User: What chemical problem does a binder face on this coenzyme Q-binding protein COQ10 START domain-containing protein from Dothideomycetes?

Target sequence: MVHPEVLPTPSISAANAIWTSHGQAIIQVPATEAYSALRDFQSYSVWNKFTPSISTPSGTNNIELNDRISISYRADTRENTTSIPCRVTAVSDNDMTFALRAWLPFVPEWLLVPEKVHKITSRGEDECLYQVYETQSGVLAYAVKYWMGAKQSNMNQSIADALKMHCEKTKRRTH

Starting minibinder sequence: MSKRERRLALLALKLAIAYFDAAYDYYKNSGLNDEKALRTLASYRNYYADKYDEIKRDDDDEDRRRRR

Here is the predicted structure of the unmutated complex.
Amino acid sequence: MVHPEVLPTPSISAANAIWTSHGQAIIQVPATEAYSALRDFQSYSVWNKFTPSISTPSGTNNIELNDRISISYRADTRENTTSIPCRVTAVSDNDMTFALRAWLPFVPEWLLVPEKVHKITSRGEDECLYQVYETQSGVLAYAVKYWMGAKQSNMNQSIADALKMHCEKTKRRTH
Amino acid sequence: MSKRERRLALLALKLAIAYFDAAYDYYKNSGLNDEKALRTLASYRNYYADKYDEIKRDDDDEDRRRRR
């Protein structure tokens, strides 16, 4: 069995990264369509059961580097969501990538930093790869891995599968 | 879930609890009377203390089984 690769993120260097959870899916639509769906935060409640809403400073889907946003979050769909303050740490529409770092009140960086990256990569005219990965650093990351590692991996894979189903449902309507 | 990973989790939790206790005492004793900050720090401390106790119990049960 291959252990999941530990990946750096915009705020977390390779040296500081403790563990990464992954999700990915091949989506049978053009990359730009998948990225548009991924950036359509106002529609998240339609497809993303784990993060059903994202609130941006403008109240629109537009985000910029260093924006303070708020996500509605749950790791288990049977639970109520909680509001997690985040900062946009990367956004590149040309690279179809953005990243959000949780900005937990009173939690210093040496203790815990969670950061999630979303990336669409074109694989041809009507095919793309969606990757979502969440890296954690800080001393608490060891503890979070212990009791939440499998659950976070399942969540991130479910999110990837859900975006795939969401995008491909729209494509089916055009046939 | 190796014993090494469990012990690392317990050490990390102990450090977090100590940090939140110290931060709570600092805010309370230095005249920073932000009740929301104090409740937030206590909430973090209690959450991680509960996780510590839960994991520590599993660790103690495993050690007891190995001695029998």
């Amino acid at each position: 069995m291959v252990h999941p690769e530990v990946l750096p993120t915009p705020s977390i260097s390779a040296a500081n990264a403790i563990w990464t959870s992954h999700g990915q899916a091949i989506i049978q639509v053009p990359a730009t369509e998948a990225y548009s769906a991924l950036r359509d935060f106002q529609s998240y409640s339609v497809w993303n059961k784990f993060t059903p809403s994202i609130s941006t400073p403008s109240g629109t889907n537009n985000i910029e580097l260093n924006d303070r946003i708020s996500i509605s979050y749950r790791a288990d769909t049977r639970e109520n969501t909680t509001s997690i303050p985040c900062r946009v740490t990367a956004v590149s529409d040309n690279d179809m990538t953005f990243a959000l770092r949780a900005w937990l009140p009173f939690v210093p960086e040496w203790l815990l930093v969670p950061e999630k990256v979303h990336k669409i990569t074109s694989r041809g005219e009507d095919e793309c790869l969606y990757q979502v990965y969440e890296t954690q650093s800080g001393v608490l990351a060891y503890a979070v891995k212990y009791w939440m590692g499998a659950k976070q991996s399942n969540m991130n894979q479910s999110i990837a599968d859900a975006l795939k189903m969401h995008c491909e449902k729209t494509k089916r309507r055009t046939h | 879930m190796s014993k090494r990973e469990r012990r690392l989790a317990l050490l990390a939790l102990k450090l977090a609890i100590a940090y939140f206790d110290a931060a709570y005492d600092y805010y309370k004793n230095s005249g920073l009377n932000d009740e929301k900050a104090l409740r937030t720090l206590a909430s973090y401390r209690n959450y991680y203390a509960d996780k510590y106790d839960e994991i520590k119990r599993d660790d103690d049960d495993e050690d007891r089984r190995r001695r029998r």

Reply: It must cover a largely hydrophobic surface with few polar side chains to anchor it. One part is a target loop bearing Pro105, Phe106, Val107, Pro108, Trp110 and Leu111. The other is helical, with Val139, Leu140, Tyr142, Ala143, Tyr146 and Trp147. The binder lays two helices across them. It has 68 residues, so any higher residue number belongs to the target. Every structure and binding effect here is a computational prediction, not a measurement.

User: In the binder's first helix, Ala9 touches Ala143 and Tyr146, and Ala12 touches Val139. In the second, Leu41 meets Phe106. Are p.Ala9Ile, p.Ala12Ser and p.Leu41Gly together harmful or helpful to the complex?

Reply: Very harmful, by prediction. Ile9 adds Tyr142 and Ser12 hydrogen-bonds to the Val139 backbone, but Gly41 loses Phe106. Lost packing or a loosened helix could outweigh the gains, though no mutation can be singled out. The starting design remains the running best.

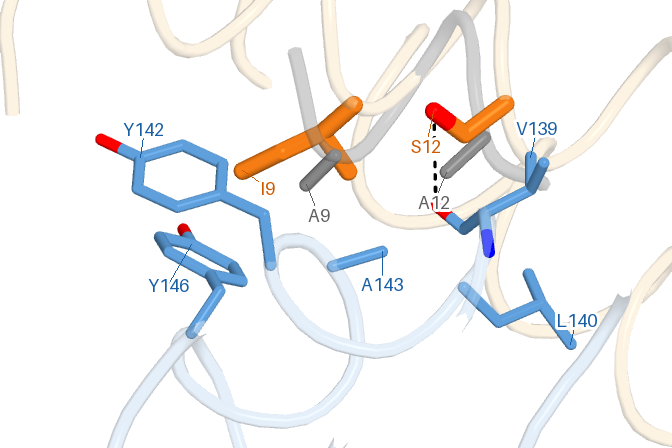
Mutations p.Ala9Ile and p.Ala12Ser near Val139, Tyr142, Ala143 and Tyr146, with old side chains gray, new ones orange and target residues blue. Dashes in these pictures mark polar contacts in a single prediction; some don't hold up in repeat predictions, and the text doesn't count them.

User: Leu13 contacts Ala143 and Trp147, and Ile55 contacts Tyr146. Tyr19 hydrogen-bonds to the Phe106 backbone and lies against Pro108, Trp110 and Leu111. Would p.Leu13Tyr, p.Tyr19Asn and p.Ile55Val be a step backward?

Reply: Yes, predicted binding worsens sharply. No reliable bound arrangement emerges. Asparagine probably cannot replace the ring's broad contact with the loop, but the other mutations may contribute.

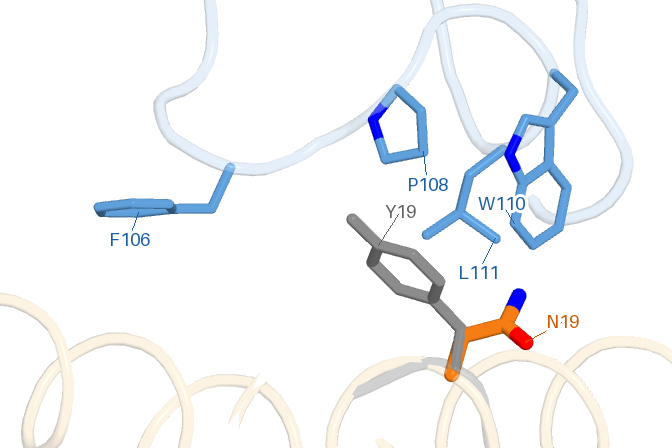
Mutation p.Tyr19Asn, laid onto the earlier design's pose, beside Phe106, Pro108, Trp110 and Leu111.

User: How would p.Ala12Leu alone, at the contact with Val139, change engagement with the target?

Reply: It weakens predicted engagement. Leu12 keeps Val139 and reaches Tyr142, but Ala9 loses Tyr146, Leu13 loses Ala143 and Tyr19 loses Leu111. Despite some gains at Trp147, the extra bulk seems to unseat the first helix.

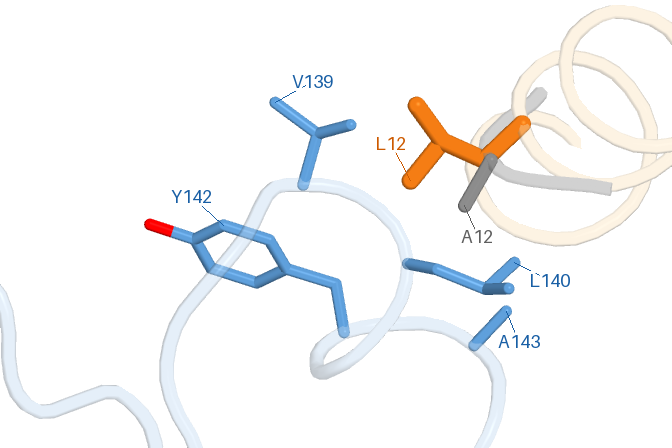
Mutation p.Ala12Leu with Val139, Leu140, Tyr142 and Ala143.

User: One turn along, Ala16 rests against Leu111 and Leu140. Is p.Ala16Ser harmful or helpful?

Reply: Neither; it is predicted to be roughly neutral. Ser16 only grazes those leucines. Serine is probably small enough to fit without disturbing its neighbours. The running best keeps alanine.

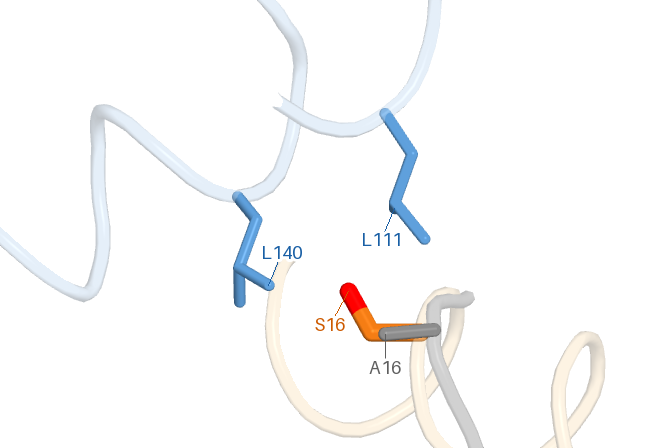
Mutation p.Ala16Ser beside Leu111 and Leu140.

User: Arg6 touches Tyr146, Phe20 touches Val107 and Leu111, and Lys51 touches Trp147. Would p.Arg6Ser, p.Phe20Tyr and p.Lys51Asp set the binder back?

Reply: Yes, a long way in the prediction. Ser6 and Asp51 keep their partners. Tyr20 trades Val107 for Phe106 and hydrogen-bonds to its backbone, while Tyr19 loses that bond. Leu13 and Tyr48 both leave Trp147. A new salt bridge from Glu5 to Lys145 apparently cannot offset the rearrangement, whichever mutation causes it.

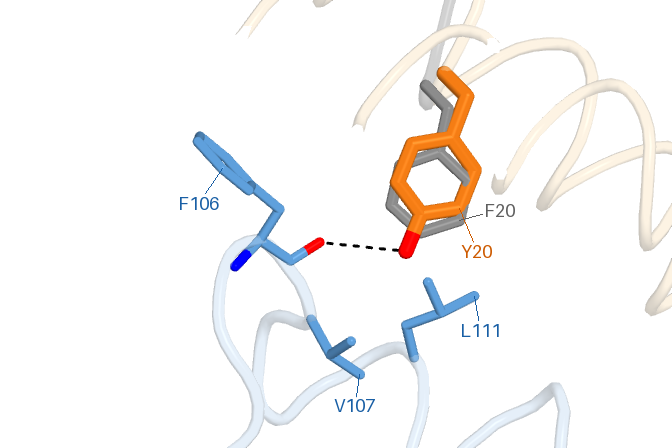
Mutation p.Phe20Tyr with Phe106, Val107 and Leu111.

User: Ala12 meets Val139, Ala37 meets Phe106, and Tyr48 meets Leu140 and Trp147. How would p.Ala12Val, p.Ala37Ser and p.Tyr48Pro change engagement?

Reply: They greatly weaken predicted engagement, leaving the binder's placement uncertain. Proline lacks the backbone NH that a helix needs, making it a plausible cause, though valine may also crowd position 12.

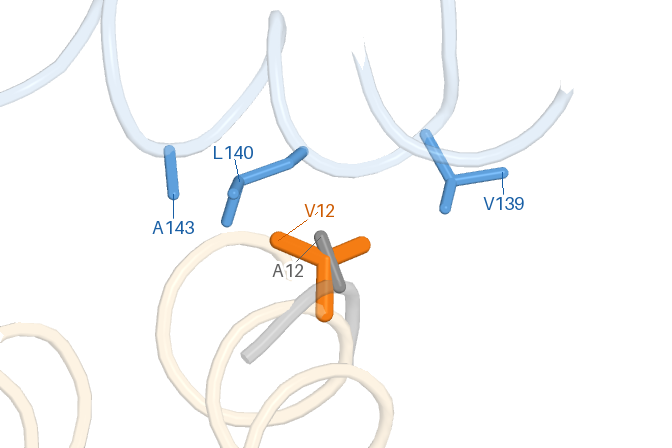
Mutation p.Ala12Val near Val139, Leu140 and Ala143.

User: Tyr44, in the second helix, hydrogen-bonds to the Pro105 backbone and touches Val107. Does p.Tyr44Arg harm or help?

Reply: Neither; the computed outcome is about the same. Arg44 preserves both interactions, probably because it too combines a hydrogen-bond donor with nonpolar surface. Elsewhere, gains at Tyr146 and Trp147 accompany losses for Ala9 and Tyr19. The running best is unchanged.

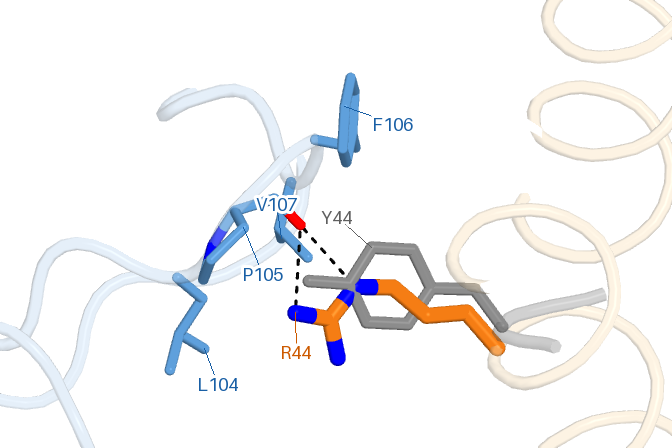
Mutation p.Tyr44Arg beside Leu104, Pro105, Phe106 and Val107.

User: Further along that helix, Ile55 leans on Tyr146. Would p.Ile55Tyr be a step backward?

Reply: Yes, predicted binding is far worse, and no convincing complex forms. A long, rigid ring may not fit where isoleucine does, although there are no dependable contacts to confirm that.

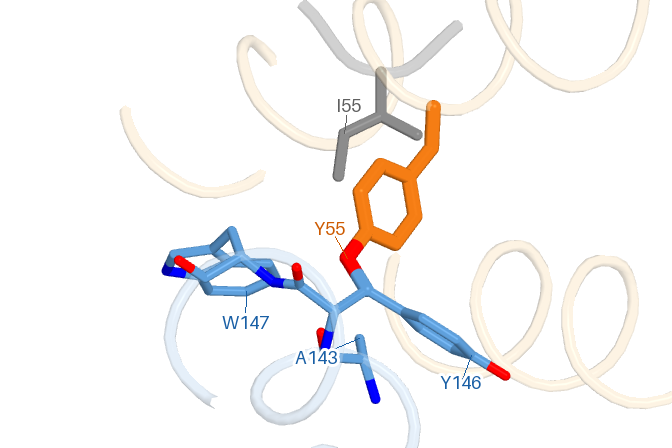
Mutation p.Ile55Tyr near Ala143, Tyr146 and Trp147.

User: How would p.Ala9Leu change engagement, given that Ala9 sits against Ala143 and Tyr146?

Reply: It severely weakens predicted engagement, and the binder finds no dependable position. The helices probably approach too closely here for a larger side chain, which also fits the earlier design containing Ile9.

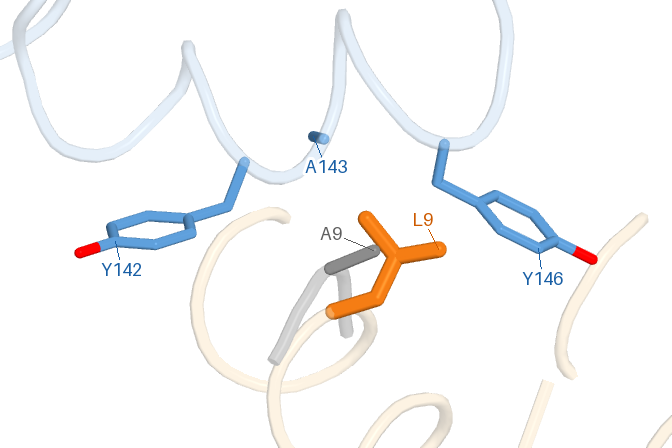
Mutation p.Ala9Leu with Tyr142, Ala143 and Tyr146.

User: Leu41 is one of the residues around Phe106. Is p.Leu41Trp harmful or helpful?

Reply: Strongly harmful, as modelled. Trp41 still touches Phe106, but Tyr27 no longer does, and Tyr19 loses its backbone hydrogen bond and its Leu111 contact. The large indole seems to disrupt how the loop sits against the binder.

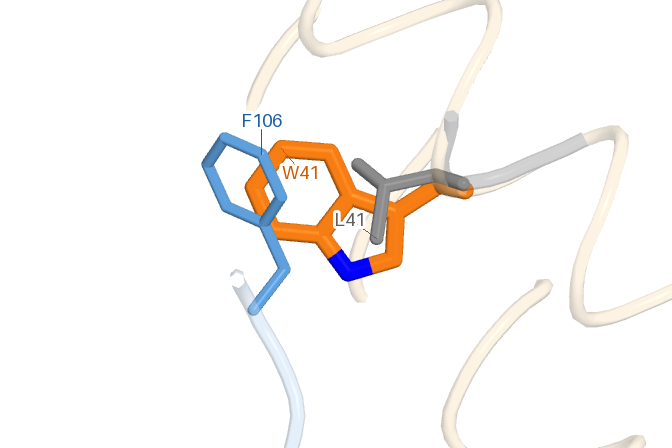
Mutation p.Leu41Trp beside Phe106.

User: Would p.Ala16Glu, at the contact with Leu111 and Leu140, be a step backward?

Reply: Yes, a large one in the prediction, with no trustworthy binding pose. Unlike serine, glutamate brings both length and charge, and burying a carboxylate between leucines is likely to be costly.

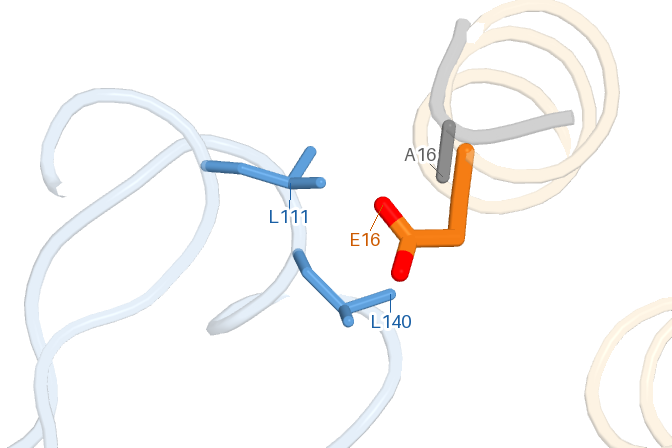
Mutation p.Ala16Glu beside Leu111 and Leu140.

User: Leu13 touches Ala143 and Trp147, Ala16 touches Leu111 and Leu140, and Ala37 touches Phe106. What do p.Leu13Tyr, p.Ala16Val and p.Ala37Ser do to engagement?

Reply: They weaken it greatly in the prediction, and the complex cannot be placed with confidence. Enlarging two residues on one helix face may overfill the interface, but their effects cannot be separated from that of Ser37.

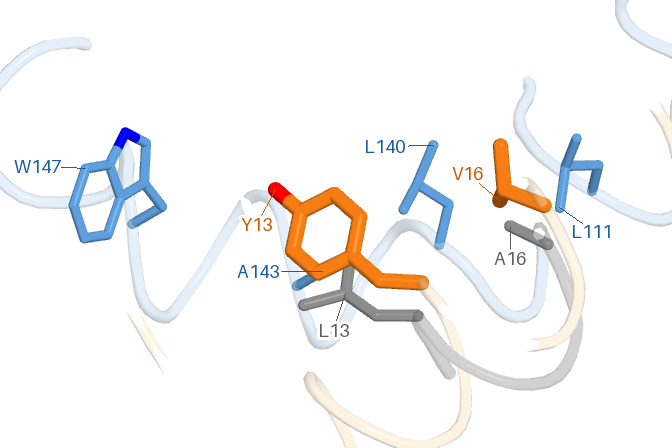
Mutations p.Leu13Tyr and p.Ala16Val with Leu111, Leu140, Ala143 and Trp147.

User: Tyr19 and Tyr44 both lie against the target loop and hydrogen-bond to its backbone, while Lys51 touches Trp147. Are p.Tyr19Val, p.Tyr44Met and p.Lys51Tyr harmful or helpful?

Reply: They are predicted to be very harmful, with no settled pose. Neither valine nor methionine has a side-chain hydrogen-bond donor, so the hold on the loop may suffer. Tyr51 could also contribute.

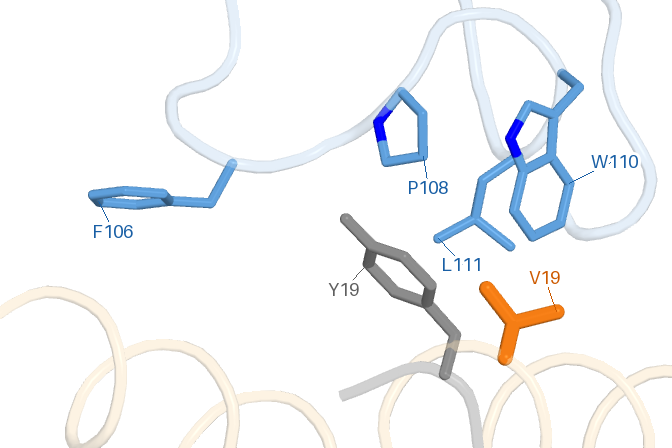
Mutation p.Tyr19Val near Phe106, Pro108, Trp110 and Leu111.

User: Would p.Tyr19Ala alone be a step backward, given Tyr19's contacts with Phe106, Pro108, Trp110 and Leu111?

Reply: Yes, predicted binding worsens drastically, and the pose becomes unreliable. This isolates position 19. Alanine suits a helix, so the likely cause is loss of the tyrosine's reach across the loop, consistent with the asparagine and valine designs.

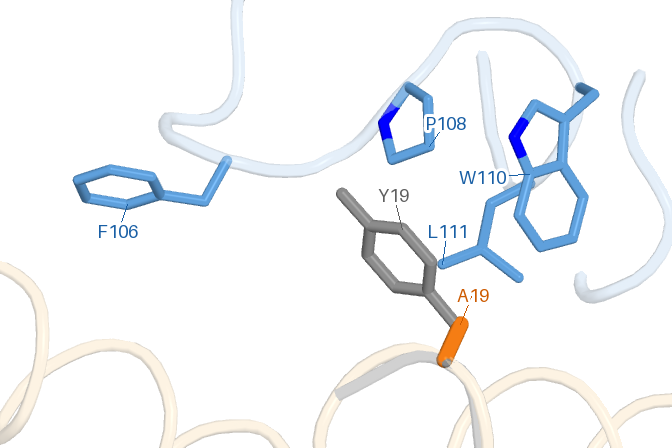
Mutation p.Tyr19Ala, laid onto the earlier design's pose, with Phe106, Pro108, Trp110 and Leu111.

User: Leu15, in the first helix, has no consistent target contact. How would p.Leu15Ile change engagement?

Reply: It strengthens predicted engagement. Ile15 touches both Trp110 and Val139, linking the loop and helical parts of the site. Branching closer to the backbone probably puts nonpolar surface where those residues can meet it. This design becomes the running best.

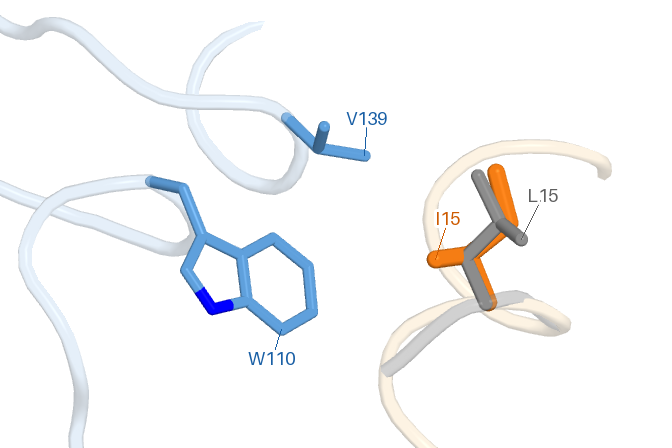
Mutation p.Leu15Ile beside Trp110 and Val139.

User: In that design, Arg6 touches Tyr146, Ile15 touches Trp110 and Val139, and Tyr47 touches Trp147. Do p.Arg6Gly, p.Ile15Gln and p.Tyr47Ala harm or help?

Reply: They harm the predicted complex. Gly6 hardly reaches Tyr146, Gln15 keeps only Val139, and Ala47 loses Trp147. Tyr19 also leaves Leu111, and Phe20 leaves Val107. Thinner packing in several places is the likely reason. The running best keeps Ile15.

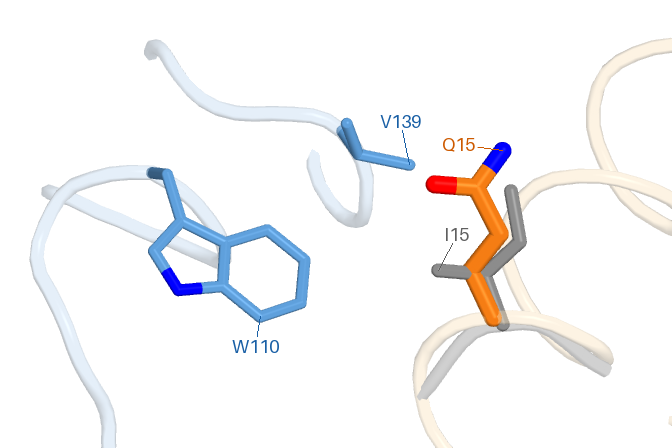
Mutation p.Ile15Gln beside Trp110 and Val139.

User: Tyr44 hydrogen-bonds to the Pro105 backbone and touches Val107, while Tyr47 and Lys51 touch Trp147. Would p.Tyr44Arg, p.Tyr47Phe and p.Lys51Val be a step backward?

Reply: No, a predicted step forward, and the design becomes the running best. Arg44 retains both interactions and also presses against Pro105. Phe47 and Val51 stay on Trp147, though Leu13 and Tyr48 leave it. At Leu111, Ala16 gains contact as Tyr19 loses it. Less polar neighbours may suit Trp147, since Arg44 alone was neutral in the starting design, but the credit belongs to the combination.

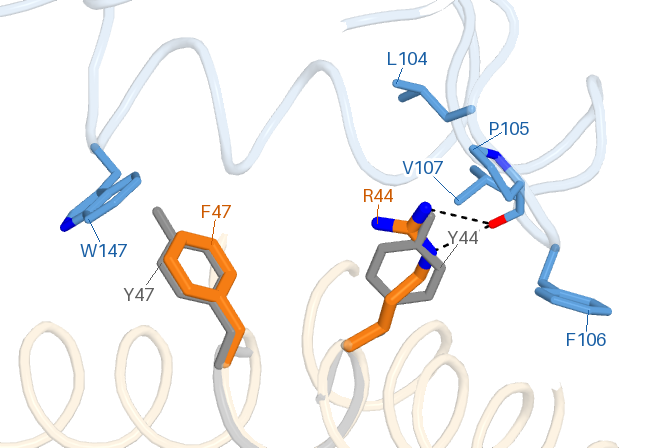
Mutations p.Tyr44Arg and p.Tyr47Phe with Pro105, Phe106, Val107 and Trp147.

User: Ala23 in the first helix and Asp61 and Glu62 in the second have no lasting target contacts. How would p.Ala23Met, p.Asp61Glu and p.Glu62Asp change engagement?

Reply: They leave predicted engagement about the same. Tyr19 regains Leu111, but none of the new side chains settles against the target, which probably explains the indifference. They are not carried forward.

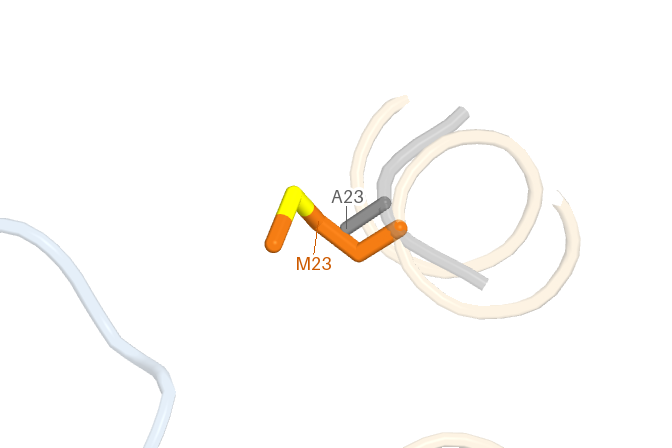
Mutation p.Ala23Met, with no target residue close enough to be drawn.

User: Which design is best overall?

Reply: The one carrying p.Leu15Ile, p.Tyr44Arg, p.Tyr47Phe and p.Lys51Val. It is predicted to bind better than the starting design, with a confidently modelled interface.

Its sequence is: MSKRERRLALLALKIAIAYFDAAYDYYKNSGLNDEKALRTLASRRNFYADVYDEIKRDDDDEDRRRRR

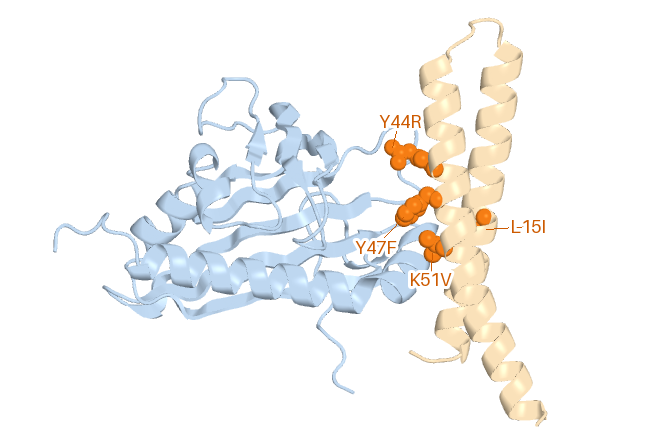
The whole final complex, with the target pale blue, the binder pale orange and side chains that differ from the start as orange spheres.

User: What does this target want from a binder?

Reply: The predictions favor a closely fitted, mostly nonpolar face. On the first helix, that means small residues at 9, 12 and 16, with alanine at each and serine tolerated at 16. Isoleucine at 15 bridges Trp110 and Val139. Tyrosine at 19 covers Pro108 and Trp110, and since its hydrogen bond is absent in the best design, the ring may be what matters most. Leu13 and Phe20 fill out this face, though neither is changed alone.

On the second helix, the predictions favor keeping Ala37, Thr40 and Leu41 around Phe106, with a donor such as arginine or tyrosine at 44 for the Pro105 backbone. Phe47 and Val51 suit Trp147 in combination with Arg44, while Tyr48 covers Leu140 and Ile55 meets Tyr146 and Trp147.

They disfavor extra bulk at 9 and 12, glutamate at 16, shrinking Tyr19, and large aromatics at 41 or 55. Proline within the second helix is also suspect. A new contact appears worthwhile only when the surrounding fit can accommodate it.